# Reading a minibinder interface with a Porphyromonas DUF5063 protein

The starting design was a 75-residue minibinder that laid three β-strands against a largely helical surface of its target, a DUF5063 domain-containing protein from Porphyromonas.

Target sequence: MTYVRNTKEVGEQICFLSQNSRAIRRYFINFVLQYLDHHRMNKNIYRDEIIAFVTQAVRYCALLAPDASQKWDTETITNCRKILATLYATALSLPAMATDPFASLERVVTEQDYERVKRLLEAVFAEEDMFLDTEVYDMVYSETPIGMSLSELMADLYQYLMDAMWVYREGVESLKEQAIAEIAYTFRYEWGTKLLTVLRQLHRIDANTSEGNTGYDSDEWGDEDLSELYDEA

Starting binder sequence: MADYWMWPVKIDESGDVYVYNVFIFDSDGGAFHARVEIEESDADDDSDESIANAAKRRAADLYARETGITLEVVR

This is the structural model for those sequences.
Amino acid sequence: MTYVRNTKEVGEQICFLSQNSRAIRRYFINFVLQYLDHHRMNKNIYRDEIIAFVTQAVRYCALLAPDASQKWDTETITNCRKILATLYATALSLPAMATDPFASLERVVTEQDYERVKRLLEAVFAEEDMFLDTEVYDMVYSETPIGMSLSELMADLYQYLMDAMWVYREGVESLKEQAIAEIAYTFRYEWGTKLLTVLRQLHRIDANTSEGNTGYDSDEWGDEDLSELYDEA
Amino acid sequence: MADYWMWPVKIDESGDVYVYNVFIFDSDGGAFHARVEIEESDADDDSDESIANAAKRRAADLYARETGITLEVVR
């Protein structure tokens, strides 16, 4: 119900509207058109922040897809590191949305899919797959460090992301909203730290390998090459 | 032809008009997305798959304009 606060205020509003009726009609039409357009474009799950996150989440999953044909090499690992770093940044910008802690979204990553990703990455990282997690060096719970696995952490990430992004892709709007809310929740409490652990360990591997690789691969082929370098000196 | 993963996400429908965000990912880690509007008549039939494929075709055209690369989309 609309109420009138005082007669002067009403009189001023009526006078303003009558003097500017063409401008007000144009303003109203433009507002309605902009509102309808922005309502479609500005729903939380279609905002630029969400698109940026979905882009990085699906980029990561695409590297590990069952129909991916490329063999992982050093360039692929570098791209994966860039994707994961960007994913973390985009996840920080996800809006706070209510989650239903008892809601359960349909899962699409099967045990077979999870094991496929894990085996692929075990082959990629080989002896570098296992490492000691510094977060587990807390003496409160263990006298010895606990081993961690890159392939397992990255397969866990694949499972979190693919399950949520598939619902975001295929679900009706309410399910898309729930998927974003849940992936933001699990980022905070579950997979965010897994992502950081992967990035930390990949950084360590790269730093150690970069120093060794320039000389290491040359040892079995480069004795003659090293002699040439010494001669030039 | 480069290997690509196309990810169509329906964001609205009104009458016979459908609005999608279509994401395109390449094997080198590149990513592209476009918002596309398609009509039901752009699809081979009224199935969800055919409508999504029409959205993919529209996005592939935009991708080709941007990159010069032609993608094959299953009808």

On the binder's first strand, W5 and W7 lay against a hydrophobic patch around target V58 and M162, while I11 met target Y46 and D12 formed a salt bridge with target R40. From the second strand, F23 and F25 covered the target helix between I51 and R59. The third strand placed binder H33 against target I51 and binder R35 against target M41.

All structures and binding effects described here came from computation, and none was measured at the bench. Each mutant was made from, and compared with, the best design so far, called the reference.

## The first strand

W7L was predicted to diminish binding greatly. The binder's tryptophan had spanned target V58, M162, M165, W166 and R169, and with leucine in its place the binder could not be positioned reliably. Leucine is hydrophobic but much smaller than the flat indole ring, so it probably could not cover the same surface.

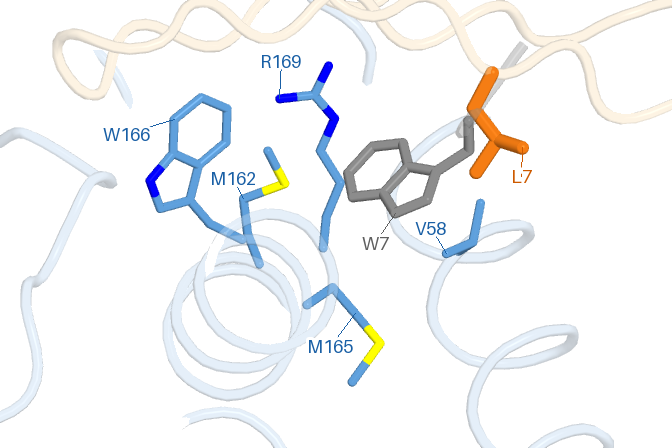
W7L beside target V58, M162, M165, W166 and R169, with the old side chain in gray, the new one in orange and target residues in blue. These views use one predicted model apiece and draw its polar contacts as dashes; the text goes by what most predictions agree on, which may be fewer bonds.

The I11W mutant was far inferior by the score. Isoleucine had rested against target Y46, whereas the mutant had no dependable placement from which to read contacts. One plausible reason is that this spot beside a target loop had too little room for tryptophan.

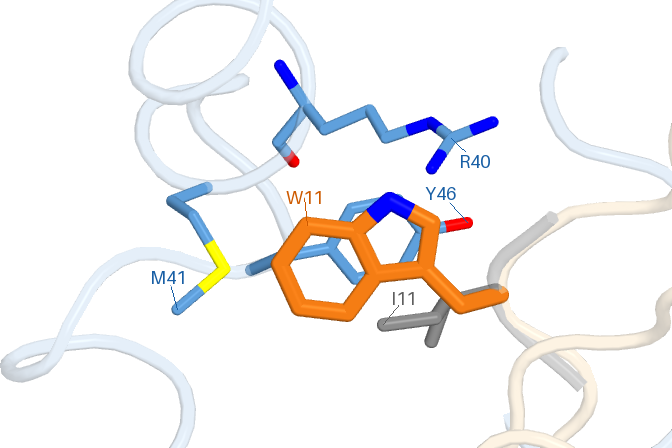
I11W laid onto the reference pose, with target R40, M41 and Y46.

## The second strand and its loop

S27Q left predicted binding about the same. In this binder loop, a backbone hydrogen bond linking S27 with target Q70 gave way to a hydrogen bond and packing between the glutamine and target S69. One polar contact apparently substituted for another, and the starting design remained the reference.

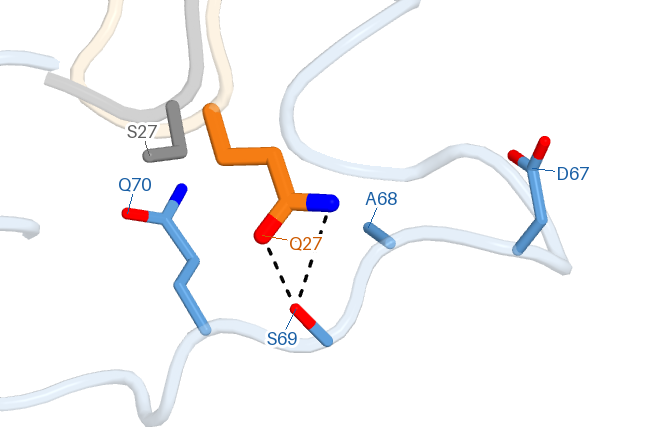
S27Q beside target D67, A68, S69 and Q70.

F25V was predicted to boost binding, and this mutant became the reference. Phenylalanine had touched target T55, V58 and R59; valine kept V58 and R59 and exchanged T55 for A62. Elsewhere, binder W7 gained a hydrogen bond to the backbone of target M165, and binder K56 no longer sat near the like charge of target R169. Binder D28 lost its backbone hydrogen bond with target N79, and binder R35 lost contact with target M41. A compact, β-branched residue suits a strand and may have let the sheet settle better against the helix, although the contributions of these rearrangements could not be separated.

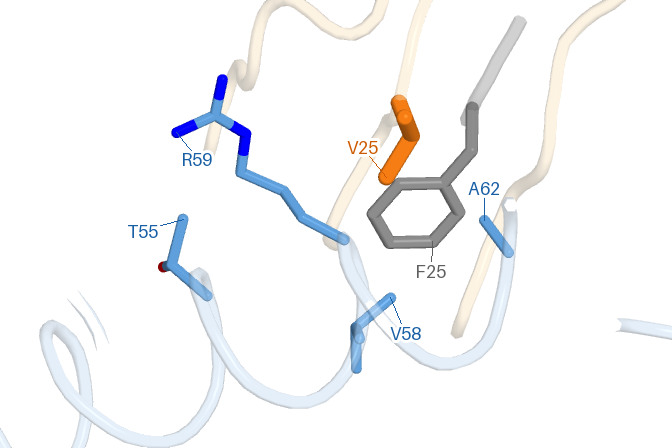
F25V with target T55, V58, R59 and A62.

## The two outer strands

With F25V carried forward, the W7D mutant was expected to be a much weaker binder. Tryptophan now supplied both broad packing and the hydrogen bond to target M165, and the aspartate version yielded no trustworthy complex. A short carboxylate is costly to bury among methionines and cannot normally donate that bond. Any attraction to nearby target R169 evidently did not compensate.

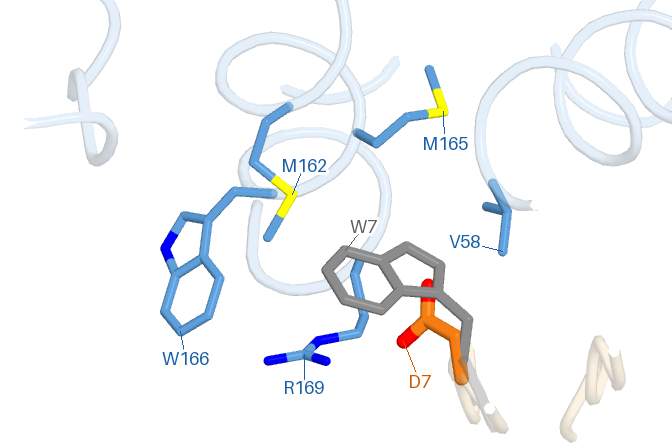
W7D laid onto the reference pose, with target V58, M162, M165, W166 and R169.

On the third strand, E39D was level with the reference by the score. Neither glutamate nor aspartate made a lasting contact with the target, so shortening the acid had little to disturb.

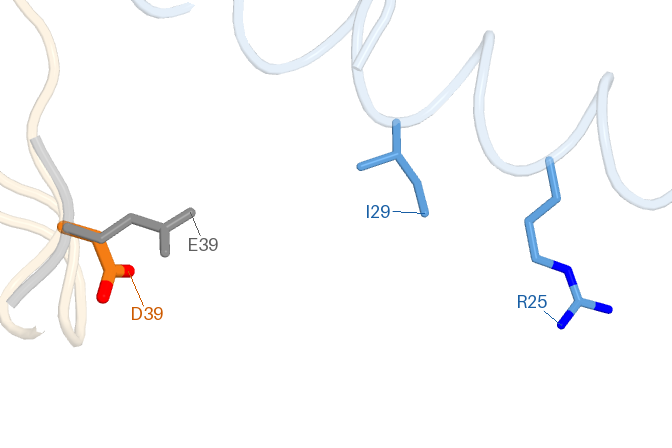
E39D with target R25 and I29.

E39L likewise made no appreciable difference to predicted binding. Leucine did reach target I29, and the backbone hydrogen bond between binder D28 and target N79 returned. Added contacts did not amount to a better design here, and neither change at position 39 was kept.

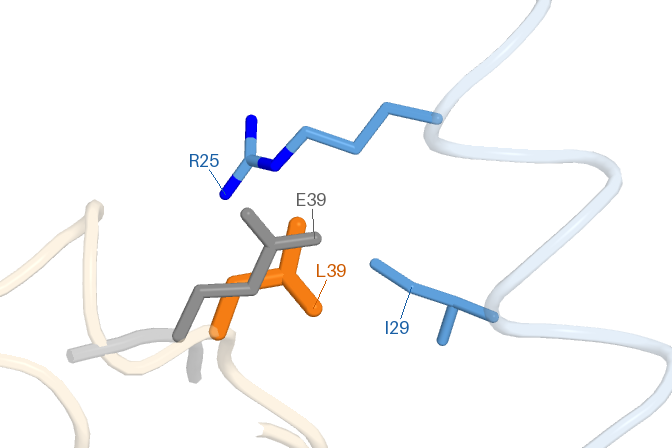
E39L with target R25 and I29.

Back on the first strand, W7Q was far inferior by the score. The reference's packing around target M162, M165 and W166 gave way to an uncertain binding arrangement. Glutamine is neutral and can donate a hydrogen bond, so charge alone was unlikely to explain the aspartate result. Leucine, aspartate and glutamine all lacked the large aromatic surface.

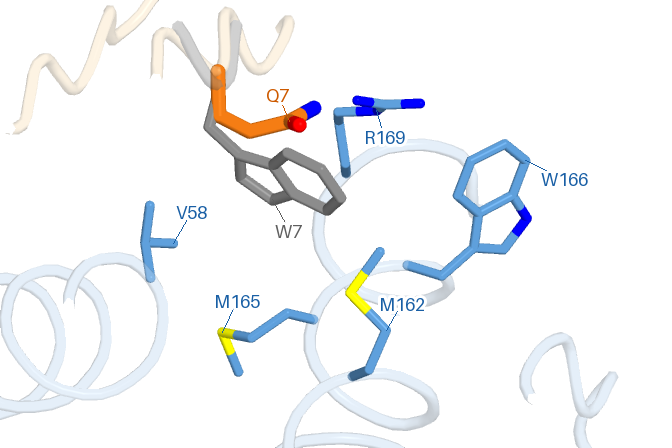
W7Q laid onto the reference pose, with target V58, M162, M165, W166 and R169.

The H33F mutant was expected to be a stronger binder and became the reference, carrying both F25V and H33F. Histidine and phenylalanine each leaned on target I51, although the binder's overall position shifted with the change. A nonpolar ring is a more natural partner for isoleucine than a polar imidazole, which may explain the gain. The contacts alone did not settle the matter.

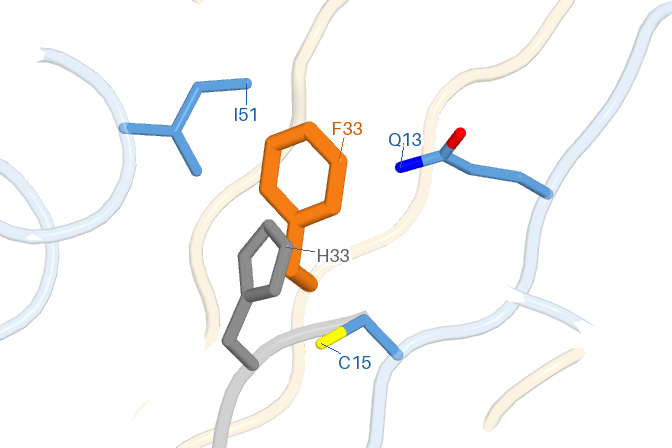
H33F with target Q13, C15 and I51.

W5V was predicted neither to boost nor to diminish binding appreciably, and was not retained. Tryptophan had covered target V58, C61, A62, A65 and M162, whereas valine touched only A62. The binder also moved, bringing its K56 near target R169 again. These contacts did not explain the tolerance, though valine's preference for strands may have offset some loss. W5 and W7 had looked similarly well packed, a reminder that a structure alone may not reveal which residue is needed.

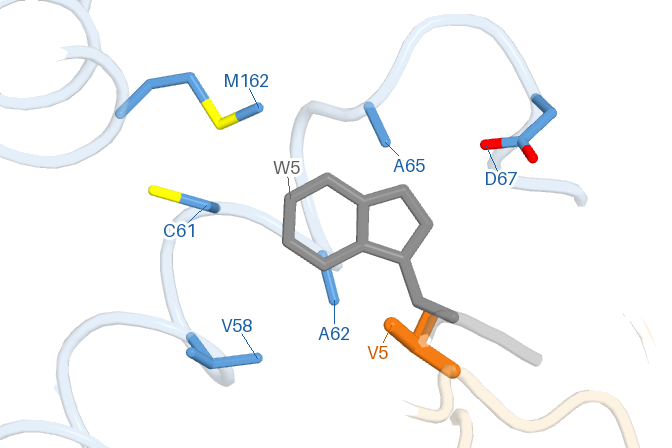
W5V with target V58, C61, A62, A65, D67 and M162.

## The binder's helix

By the score, L62Y was about equal to the reference. The binder shifted, but neither leucine nor tyrosine at this helix position engaged the target consistently. The added ring and hydroxyl apparently had no partner within reach.

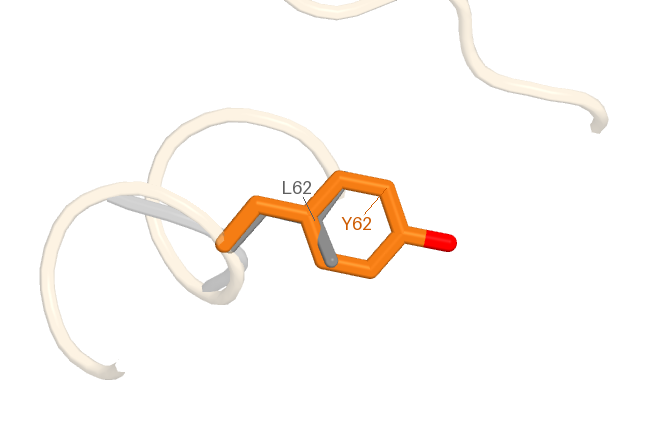
L62Y, with the old binder laid onto the new pose and no target residue near enough to draw.

The E66D mutant was expected to bind about as well as the reference. Glutamate had only grazed target I14 and F28, and in a shifted complex the shorter aspartate made no regular contact. A glancing touch between an acid and hydrophobic residues was probably worth little. Neither helix change was carried forward.

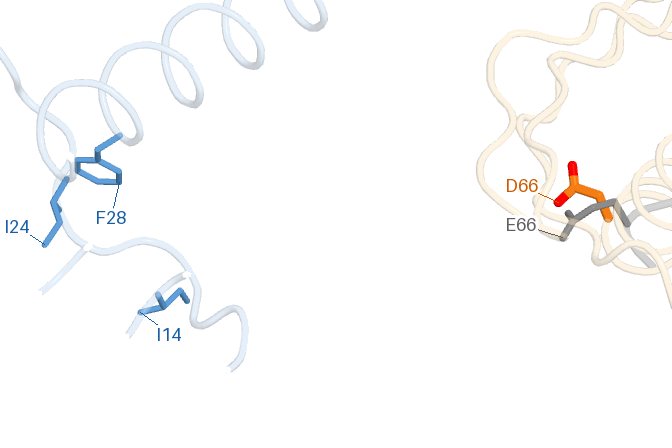
E66D with target I14, I24 and F28.

## The third strand and the loop before it

R35W was predicted to diminish binding sharply. In the current reference, binder R35 lay against target L36 and M41, but tryptophan found no stable partner. As the binder moved, it lost the packing of W5 on target M162 and of F23 on target I51, along with the hydrogen bond from W7 to target M165. A new backbone hydrogen bond between binder K10 and target K176 did not make up the difference. Arginine's long, flexible chain may have fitted where a rigid ring could not.

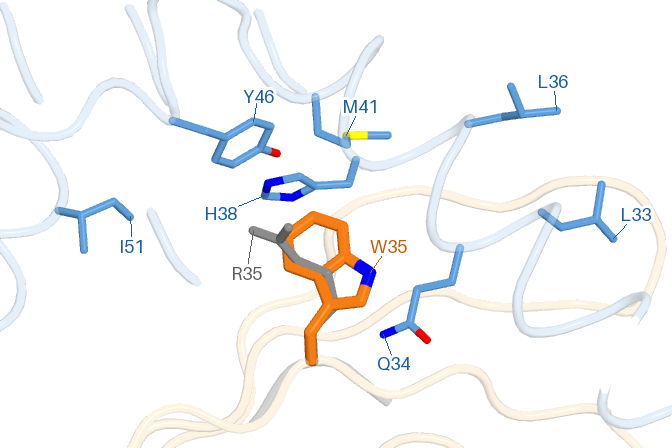
R35W with target L33, Q34, L36, H38, M41, Y46 and I51.

In the loop, D28N was neither superior nor inferior by the score and was set aside. Both aspartate and asparagine merely brushed target N79, despite a shift in the binder's position. The negative charge therefore seemed to matter little.

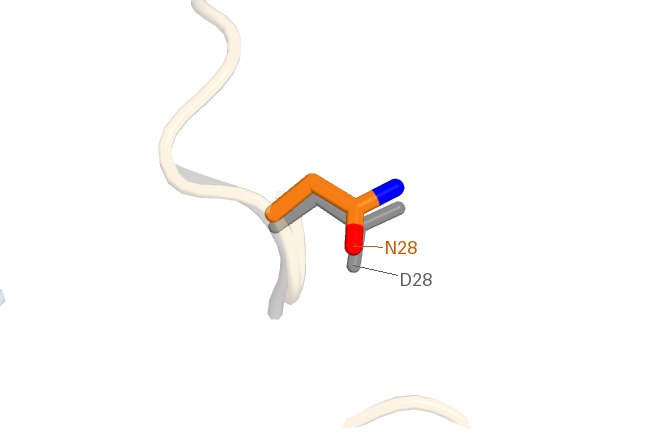
D28N, with no target residue near enough to draw.

A much weaker binder was expected from R35M. Methionine did not keep arginine's contacts with target L36 and M41, and the binder again changed position. Its W7 lost the hydrogen bond to target M165, F23 left target I51 and V25 left target V58, while S27 gained packing against target Q70. Because methionine is slender and flexible, bulk alone could not account for both results at position 35. Arginine's reach or its charged tip probably helped to hold the sheet in place, although no salt bridge was seen for it.

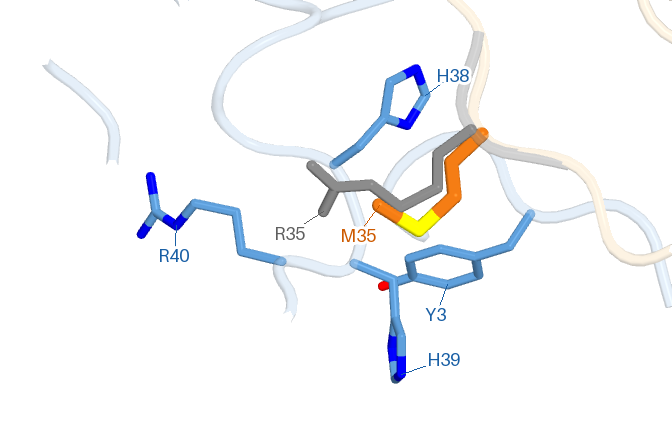
R35M, with the old binder laid onto the new pose, beside target Y3, H38, H39 and R40.

E37N was inferior by the score. Glutamate had made no persistent target contact, while asparagine formed a hydrogen bond to the backbone of target G11, so the contacts did not explain the decline. Loss of the negative charge or asparagine's poor fit to a strand might have contributed.

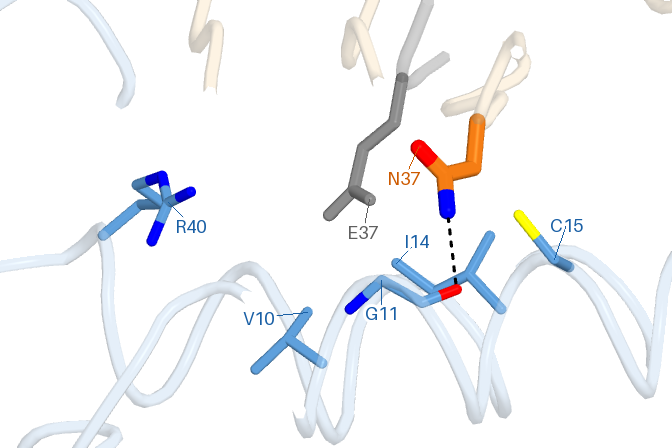
E37N with target V10, G11, I14, C15 and R40.

## The patch around target M162 and M165

W7V was predicted to diminish binding by a wide margin. Without the indole's packing on this patch and its hydrogen bond to target M165, no convincing arrangement of the complex emerged. Valine had been tolerated at binder position 5 on the same strand, but at position 7 it presumably left too much surface uncovered, as the other smaller residues had.

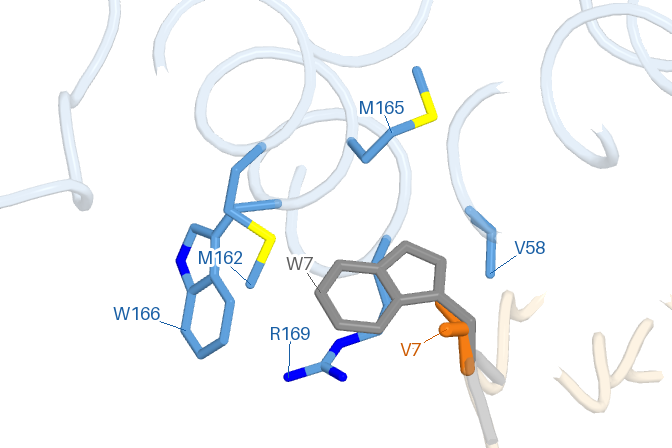
W7V laid onto the reference pose, with target V58, M162, M165, W166 and R169.

## The interface as a whole

The best design carried F25V and H33F. It was far superior to the starting design by the score, and its interface was predicted with confidence.

Final binder sequence: MADYWMWPVKIDESGDVYVYNVFIVDSDGGAFFARVEIEESDADDDSDESIANAAKRRAADLYARETGITLEVVR

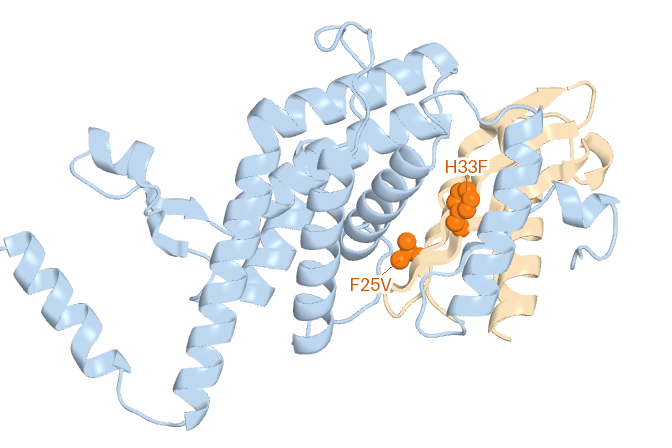
The whole final complex, with the target in pale blue, the binder in pale orange and the side chains changed by F25V and H33F as orange spheres.

The predictions favored a sheet held by tryptophan at binder position 7 and arginine at 35. The tryptophan spread over the patch around target M162, M165 and W166 and donated a hydrogen bond to the target backbone, while the arginine lay along target L36 and M41. Against the target helix from I51 to A62, the preferred side chains were a compact valine at binder position 25 and a nonpolar ring at 33. Binder F23 and the salt bridge from binder D12 to target R40 persisted in the interface, but their importance went untested.

The changes to avoid, by these predictions, were smaller residues at binder position 7, tryptophan in place of isoleucine at 11, tryptophan or methionine at 35 and, less severely, asparagine at 37. Positions 5, 27, 28, 39, 62 and 66 tolerated the changes tried without benefit. Overall, the models favored keeping W7 and R35 and tuning the size and polarity of side chains already facing the target helix over adding contacts at the rim.